# Antibody substitutions against a Roseobacter stress tolerance protein

The target was a NirD/YgiW/YdeI family stress tolerance protein, or possibly one domain of it, from an unclassified Roseobacter.

Target sequence: MKNGLWITCLLLAAPSTVFAGQTISAVEADSWVTVSGIVHQITDEDTFVLKDHTGQIPVYIGPNRMPVQQGMPVTVHGVVDDDFPREIYAKRIDGENGQSHTLDHQYD

Starting antibody Fv, numbered sequentially along each chain: VH: EVQLVESGGGLVKPGGSLRLSCAASGFTISEYSSNWVRQAPGKGLEWVGRIHPKSSGGPTDYAAPVKGRFTISRDDSKNTLYLQMNSLKSEDTAVYYCTTRIDERRERKLYDYWGQGTLVTVSS VL: QSVLTQPPSVSGAPGQRVTISCTGSSSNNIDYVPVYWYQQLPGTAPKLIIYGNNKRPSGVPDRFSASKSGPSASLAITGLQAEDEADYYCQSFGISSGLEPVFGTGTKVTVL

The predicted pose of the binder on its target:
């Protein structure tokens, strides 16, 4: 550890948890993914852009109530489509405070 | 030939109640989010409330002026949306529209359907 | 209370370009949420002409276009025609989770 600040980051919401997910740049078409990042922008009633240090990807939620807002840290679980531009068809979105939103829509 | 048809509007005294219906045909209304939007005579559009799909549990949201007085519900066997309006006030006088957006995501098409509206008049 | 401000009216001659602004407030900053535009012809229900800031539904002519920059959005109508005489509303959302819809104040377009 470079600094003793890791203990402070643990208490101050610095993420110390092991992420099971991929970076945005590493996602692959037609695959199940788990990606963490920040909500960058809501681009439509059914779509937001997730951003991490490697890139951005649209996240489609279908006709569900939008569970996120700009600036929110989230983890998205879903399937990446096989078309251009790529987007995640979200099935679950987890918030930082343990909240979880299961999403249902007609696309799998 | 998707169609939304509102009904149940009329004249009502302040403090009264009224239930509006929105009959859907050509699609299954419980699969999509639907909104009620109103327009007072000579005024602009105002969002009233929203109901989400059955698959997401059908949660509802309401604009502040109607919260606690209005209730949106859906009868899936009749493919019909309802707006129950209680404790009506003169400022609730408006044409009420139901509207549904249908997103055919893989075809990159969005359809926006509105009914013709039904007039509610709240007057002493 | 959230409101999107539009000019009450704009006018133009046939063939001209008109623009309609739609401006959010500090409590309703539209930079991070989508903007929609509706046309309402006299005596009719509103019709969606722009969604997702700048996309046109099928059947909307390409002389309708829209853009957004910061807290402000703009609808442009080029090649203005008599049938474009209508009321136009922007619609956006509160920035909280849930995306509560909010309409603009409306703009009457008059074709001279």

All structures and binding outcomes were computed, and none was tested by experiment.

## The light-chain loops

The first design carried light-chain G98N, in CDR-L3, where glycine made a backbone-to-backbone hydrogen bond with target M66. The substitution was predicted to weaken binding relative to the starting design, which remained the reference. Asparagine lost that bond and only grazed target R65, perhaps because the bond needed glycine's flexibility.

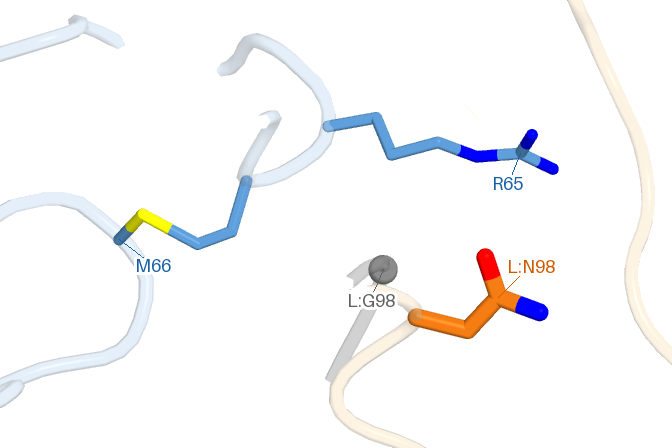
Light-chain G98N near target R65 and M66, with the old side chain gray, the new one orange and target residues blue. The close-ups each come from a single predicted structure, whose polar contacts are dashed; the description keeps to bonds found in a majority of the models.

Light-chain F93E replaced a CDR-L3 ring that lay against target E45. It was predicted to be strongly deleterious. No reliable pose emerged, but placing one carboxylate beside another was a plausible cause.

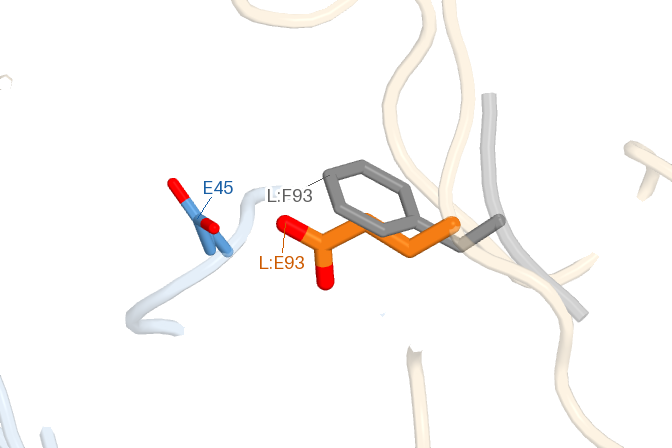
Light-chain F93E beside target E45, with the variant laid onto the earlier design's pose.

Light-chain Y36T and S96I came together. Y36, in CDR-L1, hydrogen-bonded to target D44, while S96, in CDR-L3, brushed target Q69. This design was expected to be a much weaker binder, and its pose was uncertain. Threonine may have been too short to reach D44, though neither substitution was tested alone.

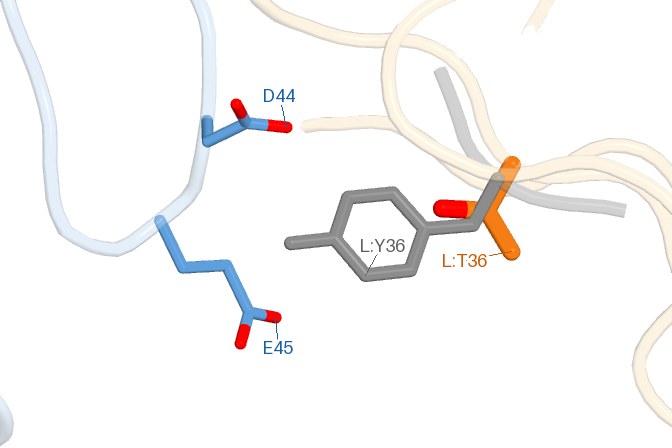
Light-chain Y36T near target D44 and E45.

Light-chain G98L returned to the glycine bonded to target M66. Leucine was predicted to weaken binding. Like asparagine, it lost the backbone bond and scarcely met target R65, suggesting that the trouble was having a side chain here, whether polar or hydrophobic.

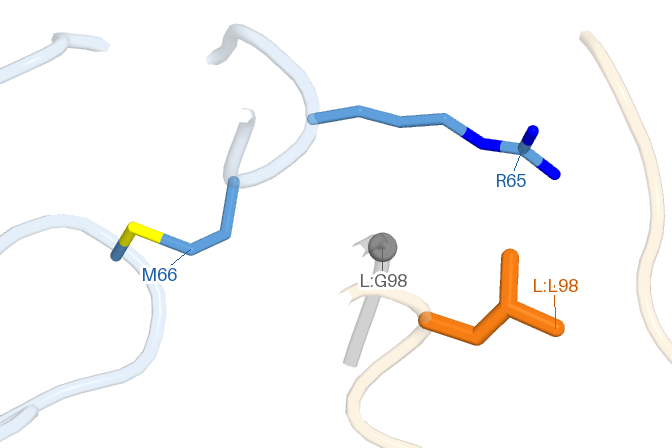
Light-chain G98L near target R65 and M66.

## CDR-H3 and the surrounding loops

Heavy-chain D103N and R106K both altered CDR-H3, where D103 sat near the like-charged target D46 and R106 rested on target Y107. The pair was predicted to be beneficial and became the reference. N103 hydrogen-bonded to D46, while K106 lightly touched target D83 and Y89. Trading repulsion for a hydrogen bond was an attractive explanation, but the two effects could not be separated.

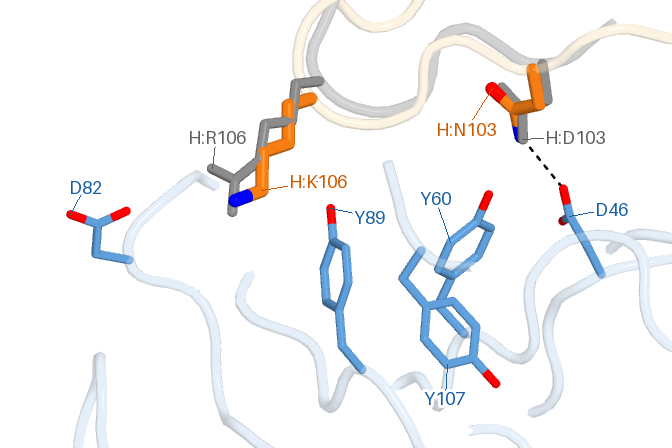
Heavy-chain D103N and R106K with target D46, Y60, D82, Y89 and Y107.

Light-chain F93L and G98Y changed the ring on target E45 and the glycine bonded to target M66. Together they were predicted to weaken binding greatly. L93 left E45 and barely reached target I42, and Y98 lay against target R65 without the backbone bond. Either loss could have mattered, and both echoed earlier designs.

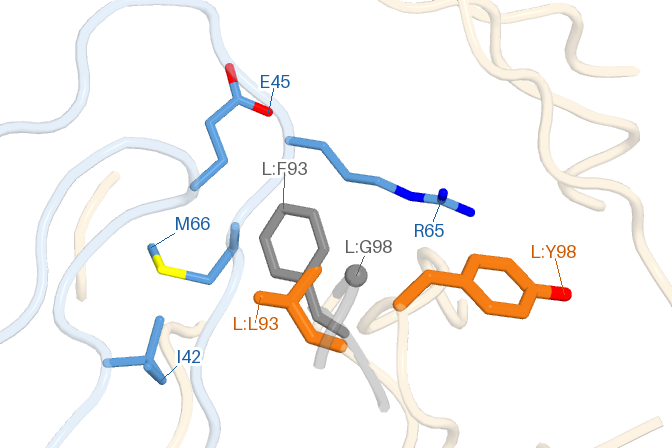
Light-chain G98Y and F93L with target I42, E45, R65 and M66.

Heavy-chain S56V, in CDR-H2, replaced a serine hydrogen-bonded to target N64. The design was expected to be a weaker binder. Valine packed against target P63 and N64, but the hydrogen bond disappeared, as did one from heavy-chain S33 to the P63 backbone. The larger side chain may have unsettled the local fit.

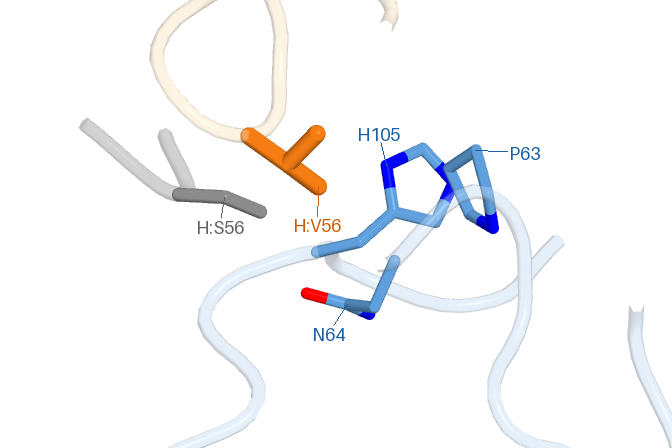
Heavy-chain S56V near target P63, N64 and H105.

The next design combined heavy-chain S55D and R105Y. S55, in CDR-H2, touched target Q106. R105, in CDR-H3, formed salt bridges with target D46 and E87, hydrogen-bonded to T47 and lay against Y60 and Y89. The combination was predicted to be neutral and was not kept. D55 made little contact, while Y105 preserved the aromatic packing and hydrogen-bonded to E87. Those contacts, with a new salt bridge from heavy-chain K106 to target D81, may have offset arginine's lost bonds.

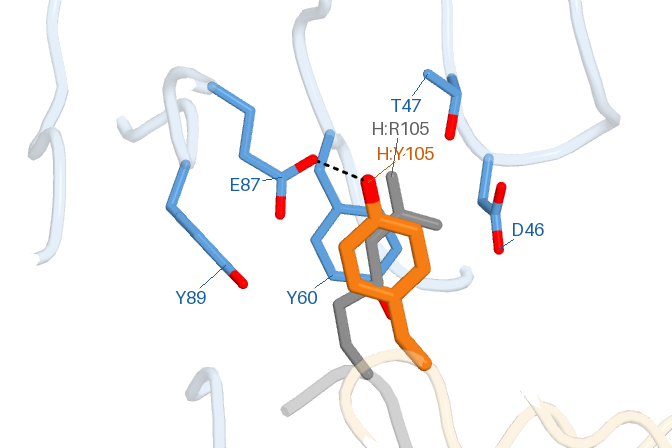
Heavy-chain R105Y with target D46, T47, Y60, E87 and Y89.

Light-chain P101R changed a CDR-L3 proline with no lasting target contact. The substitution was predicted to be deleterious. Arginine did form a salt bridge with target E45, but heavy-chain R101, already paired with E45, lost its packing there. Crowding or the loss of proline's rigidity may have outweighed the new bridge.

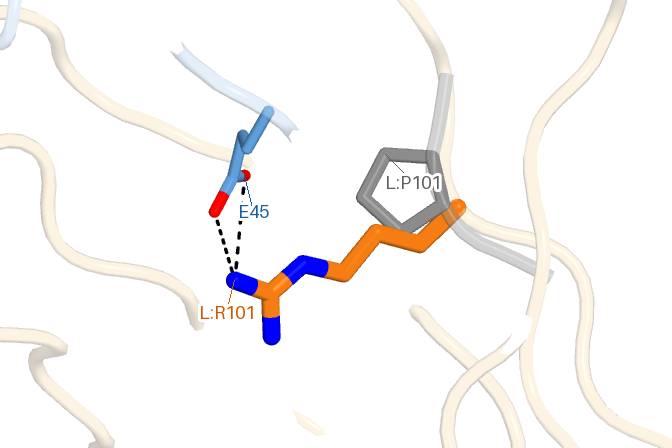
Light-chain P101R beside target E45.

Heavy-chain R105F was paired with light-chain L99A. The arginine bridged target D46 and E87, and the CDR-L3 leucine nestled against target I42, E45 and M66. A much weaker binder was expected, and no dependable pose was found. Phenylalanine could not supply the polar bonds of arginine or tyrosine, and alanine offered little hydrophobic surface, so either might have been responsible.

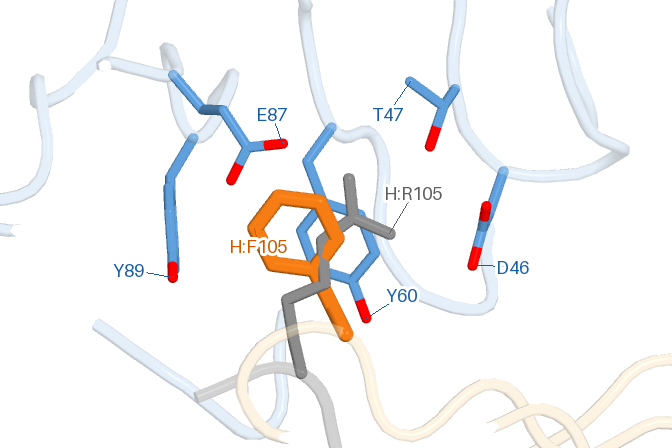
Heavy-chain R105F with target D46, T47, Y60, E87 and Y89.

Heavy-chain S33D, in CDR-H1, replaced the serine hydrogen-bonded to the target P63 backbone. It was predicted to weaken binding. Aspartate lost that bond and sat near target E45, probably exchanging a useful donor for charge repulsion.

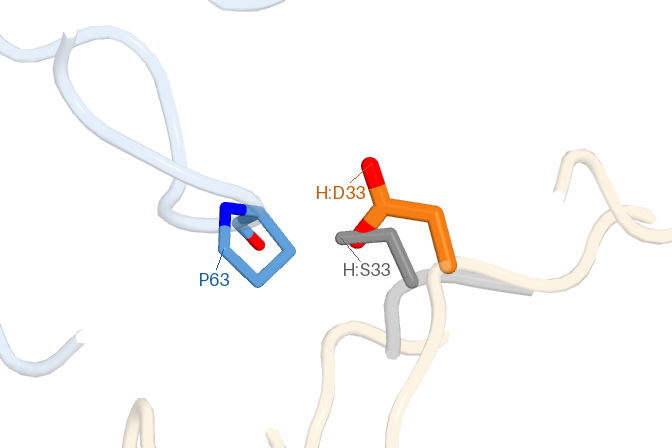
Heavy-chain S33D near target P63.

## CDR-H2, CDR-H3 and CDR-L1

Heavy-chain S55F put a ring where serine had touched target Q106. Predicted to strengthen binding, it was carried into the reference. Phenylalanine packed against target P63, D104 and H105, although heavy-chain S56 lost its bond to target N64. The ring probably covered surface that serine and aspartate were too small to fill.

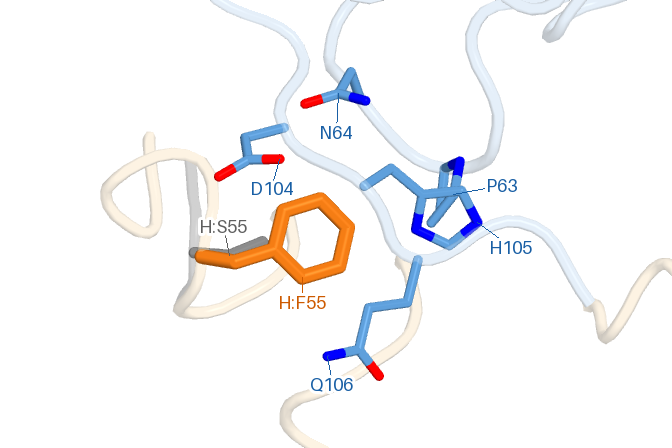
Heavy-chain S55F with target P63, N64, D104, H105 and Q106.

Heavy-chain E104L altered a CDR-H3 residue with no persistent target contact. It was predicted to be neutral, and the reference stood. Leucine only skimmed target D108, so this position apparently contributed little.

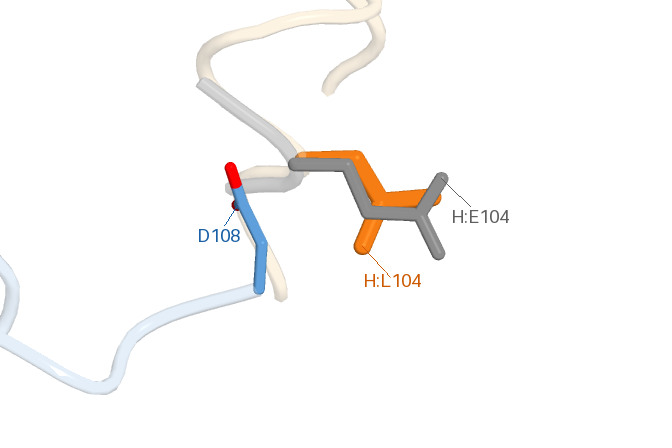
Heavy-chain E104L near target D108.

Heavy-chain R105L tested, on its own, the arginine bonded to target D46, T47 and E87. The design was expected to be a weaker binder. Leucine kept the packing on target Y60 and Y89 but none of the polar bonds, and heavy-chain R108 lost its hold on target D83 and F84. Hydrophobic contact alone seemed insufficient here.

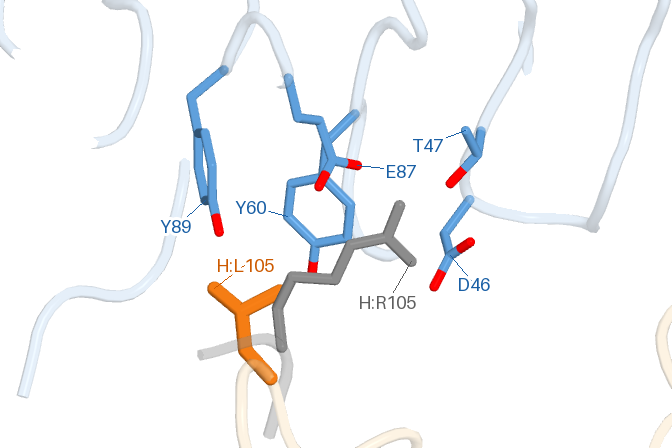
Heavy-chain R105L with target D46, T47, Y60, E87 and Y89.

Light-chain P34N, in CDR-L1, replaced a proline resting on target I42, T43 and D44. It was predicted to be beneficial and joined the reference. N34 made a backbone-to-backbone hydrogen bond with T43 and also hydrogen-bonded to D44. Proline lacks a backbone NH, so replacing it probably allowed a better pairing with this target strand, even though light-chain D31 and Y32 lost their backbone bonds to it.

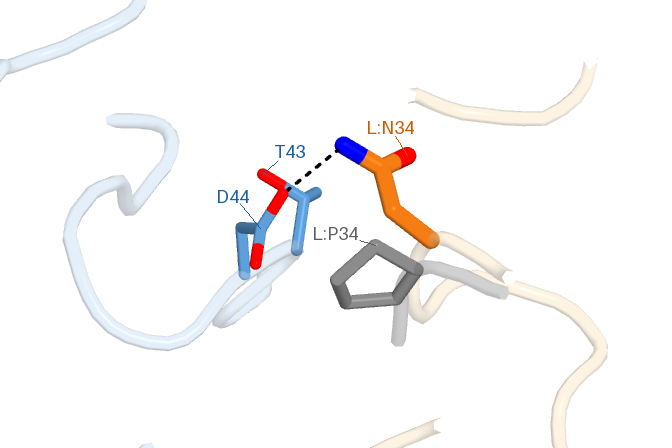
Light-chain P34N with target T43 and D44, with the old binder laid onto the new pose.

Heavy-chain S56Y and light-chain V33N changed residues with only faint contacts, S56 to target N64 and V33 to target I42 and T43. The pair was predicted to be strongly deleterious and was dropped. Y56 hydrogen-bonded to target N64 and the D104 backbone, N33 bonded to the I42 backbone, and light-chain I95 lost its packing on I42. These mostly added contacts did not explain the outcome.

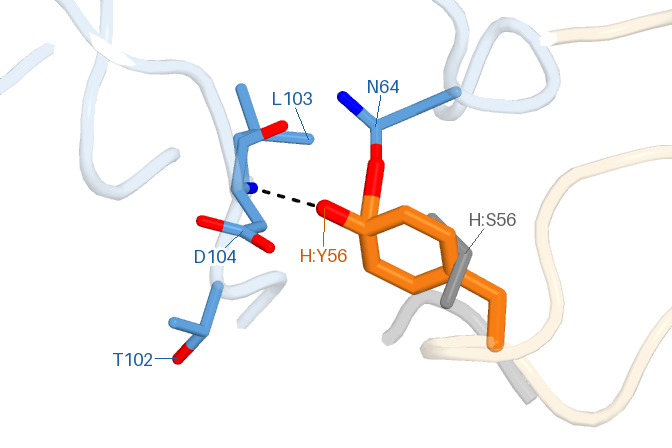
Heavy-chain S56Y with target N64, T102, L103 and D104.

## What the target wants from a binder

The best design carried heavy-chain S55F, D103N and R106K with light-chain P34N. Its interface was modelled with confidence, and it was expected to be a much stronger binder than the starting design.

Final sequence: VH: EVQLVESGGGLVKPGGSLRLSCAASGFTISEYSSNWVRQAPGKGLEWVGRIHPKFSGGPTDYAAPVKGRFTISRDDSKNTLYLQMNSLKSEDTAVYYCTTRINERKERKLYDYWGQGTLVTVSS VL: QSVLTQPPSVSGAPGQRVTISCTGSSSNNIDYVNVYWYQQLPGTAPKLIIYGNNKRPSGVPDRFSASKSGPSASLAITGLQAEDEADYYCQSFGISSGLEPVFGTGTKVTVL

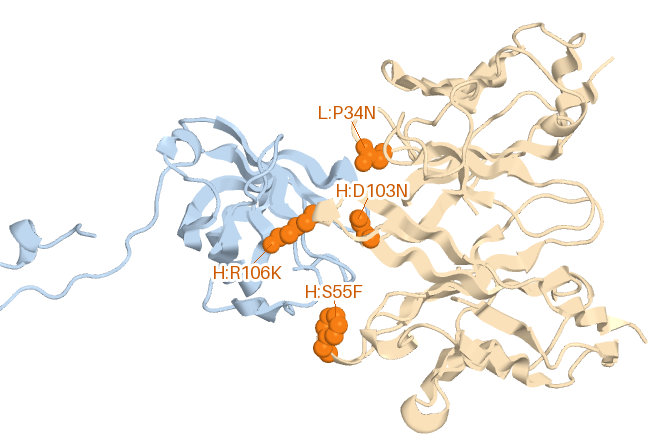
The final complex, with the target pale blue, the binder pale orange and side chains that differ from the start as orange spheres.

The predictions favored meeting this acidic surface with well-placed positive charges and hydrogen-bond donors. Heavy-chain R101, R105 and R108 paired with target E45, D46/E87 and D83, respectively. Heavy-chain position 105 appeared to need both packing and polar bonds, supplied by arginine or possibly tyrosine. Along target T43 and D44, the predictions favored light-chain N34, with Y36 retained.

Packing came from an aromatic ring at heavy-chain 55 against target P63, light-chain F93 against E45, and light-chain L99 against I42 and M66. Target R65 paired with heavy-chain D61. Small residues were preferred at heavy-chain 33 and 56, and glycine at light-chain 98.

The predictions argued against acidic side chains near target E45 and probably D46, and against a purely hydrophobic residue at heavy-chain 105. They also warned against trusting a new contact in itself, as with the extra arginine at light-chain 101.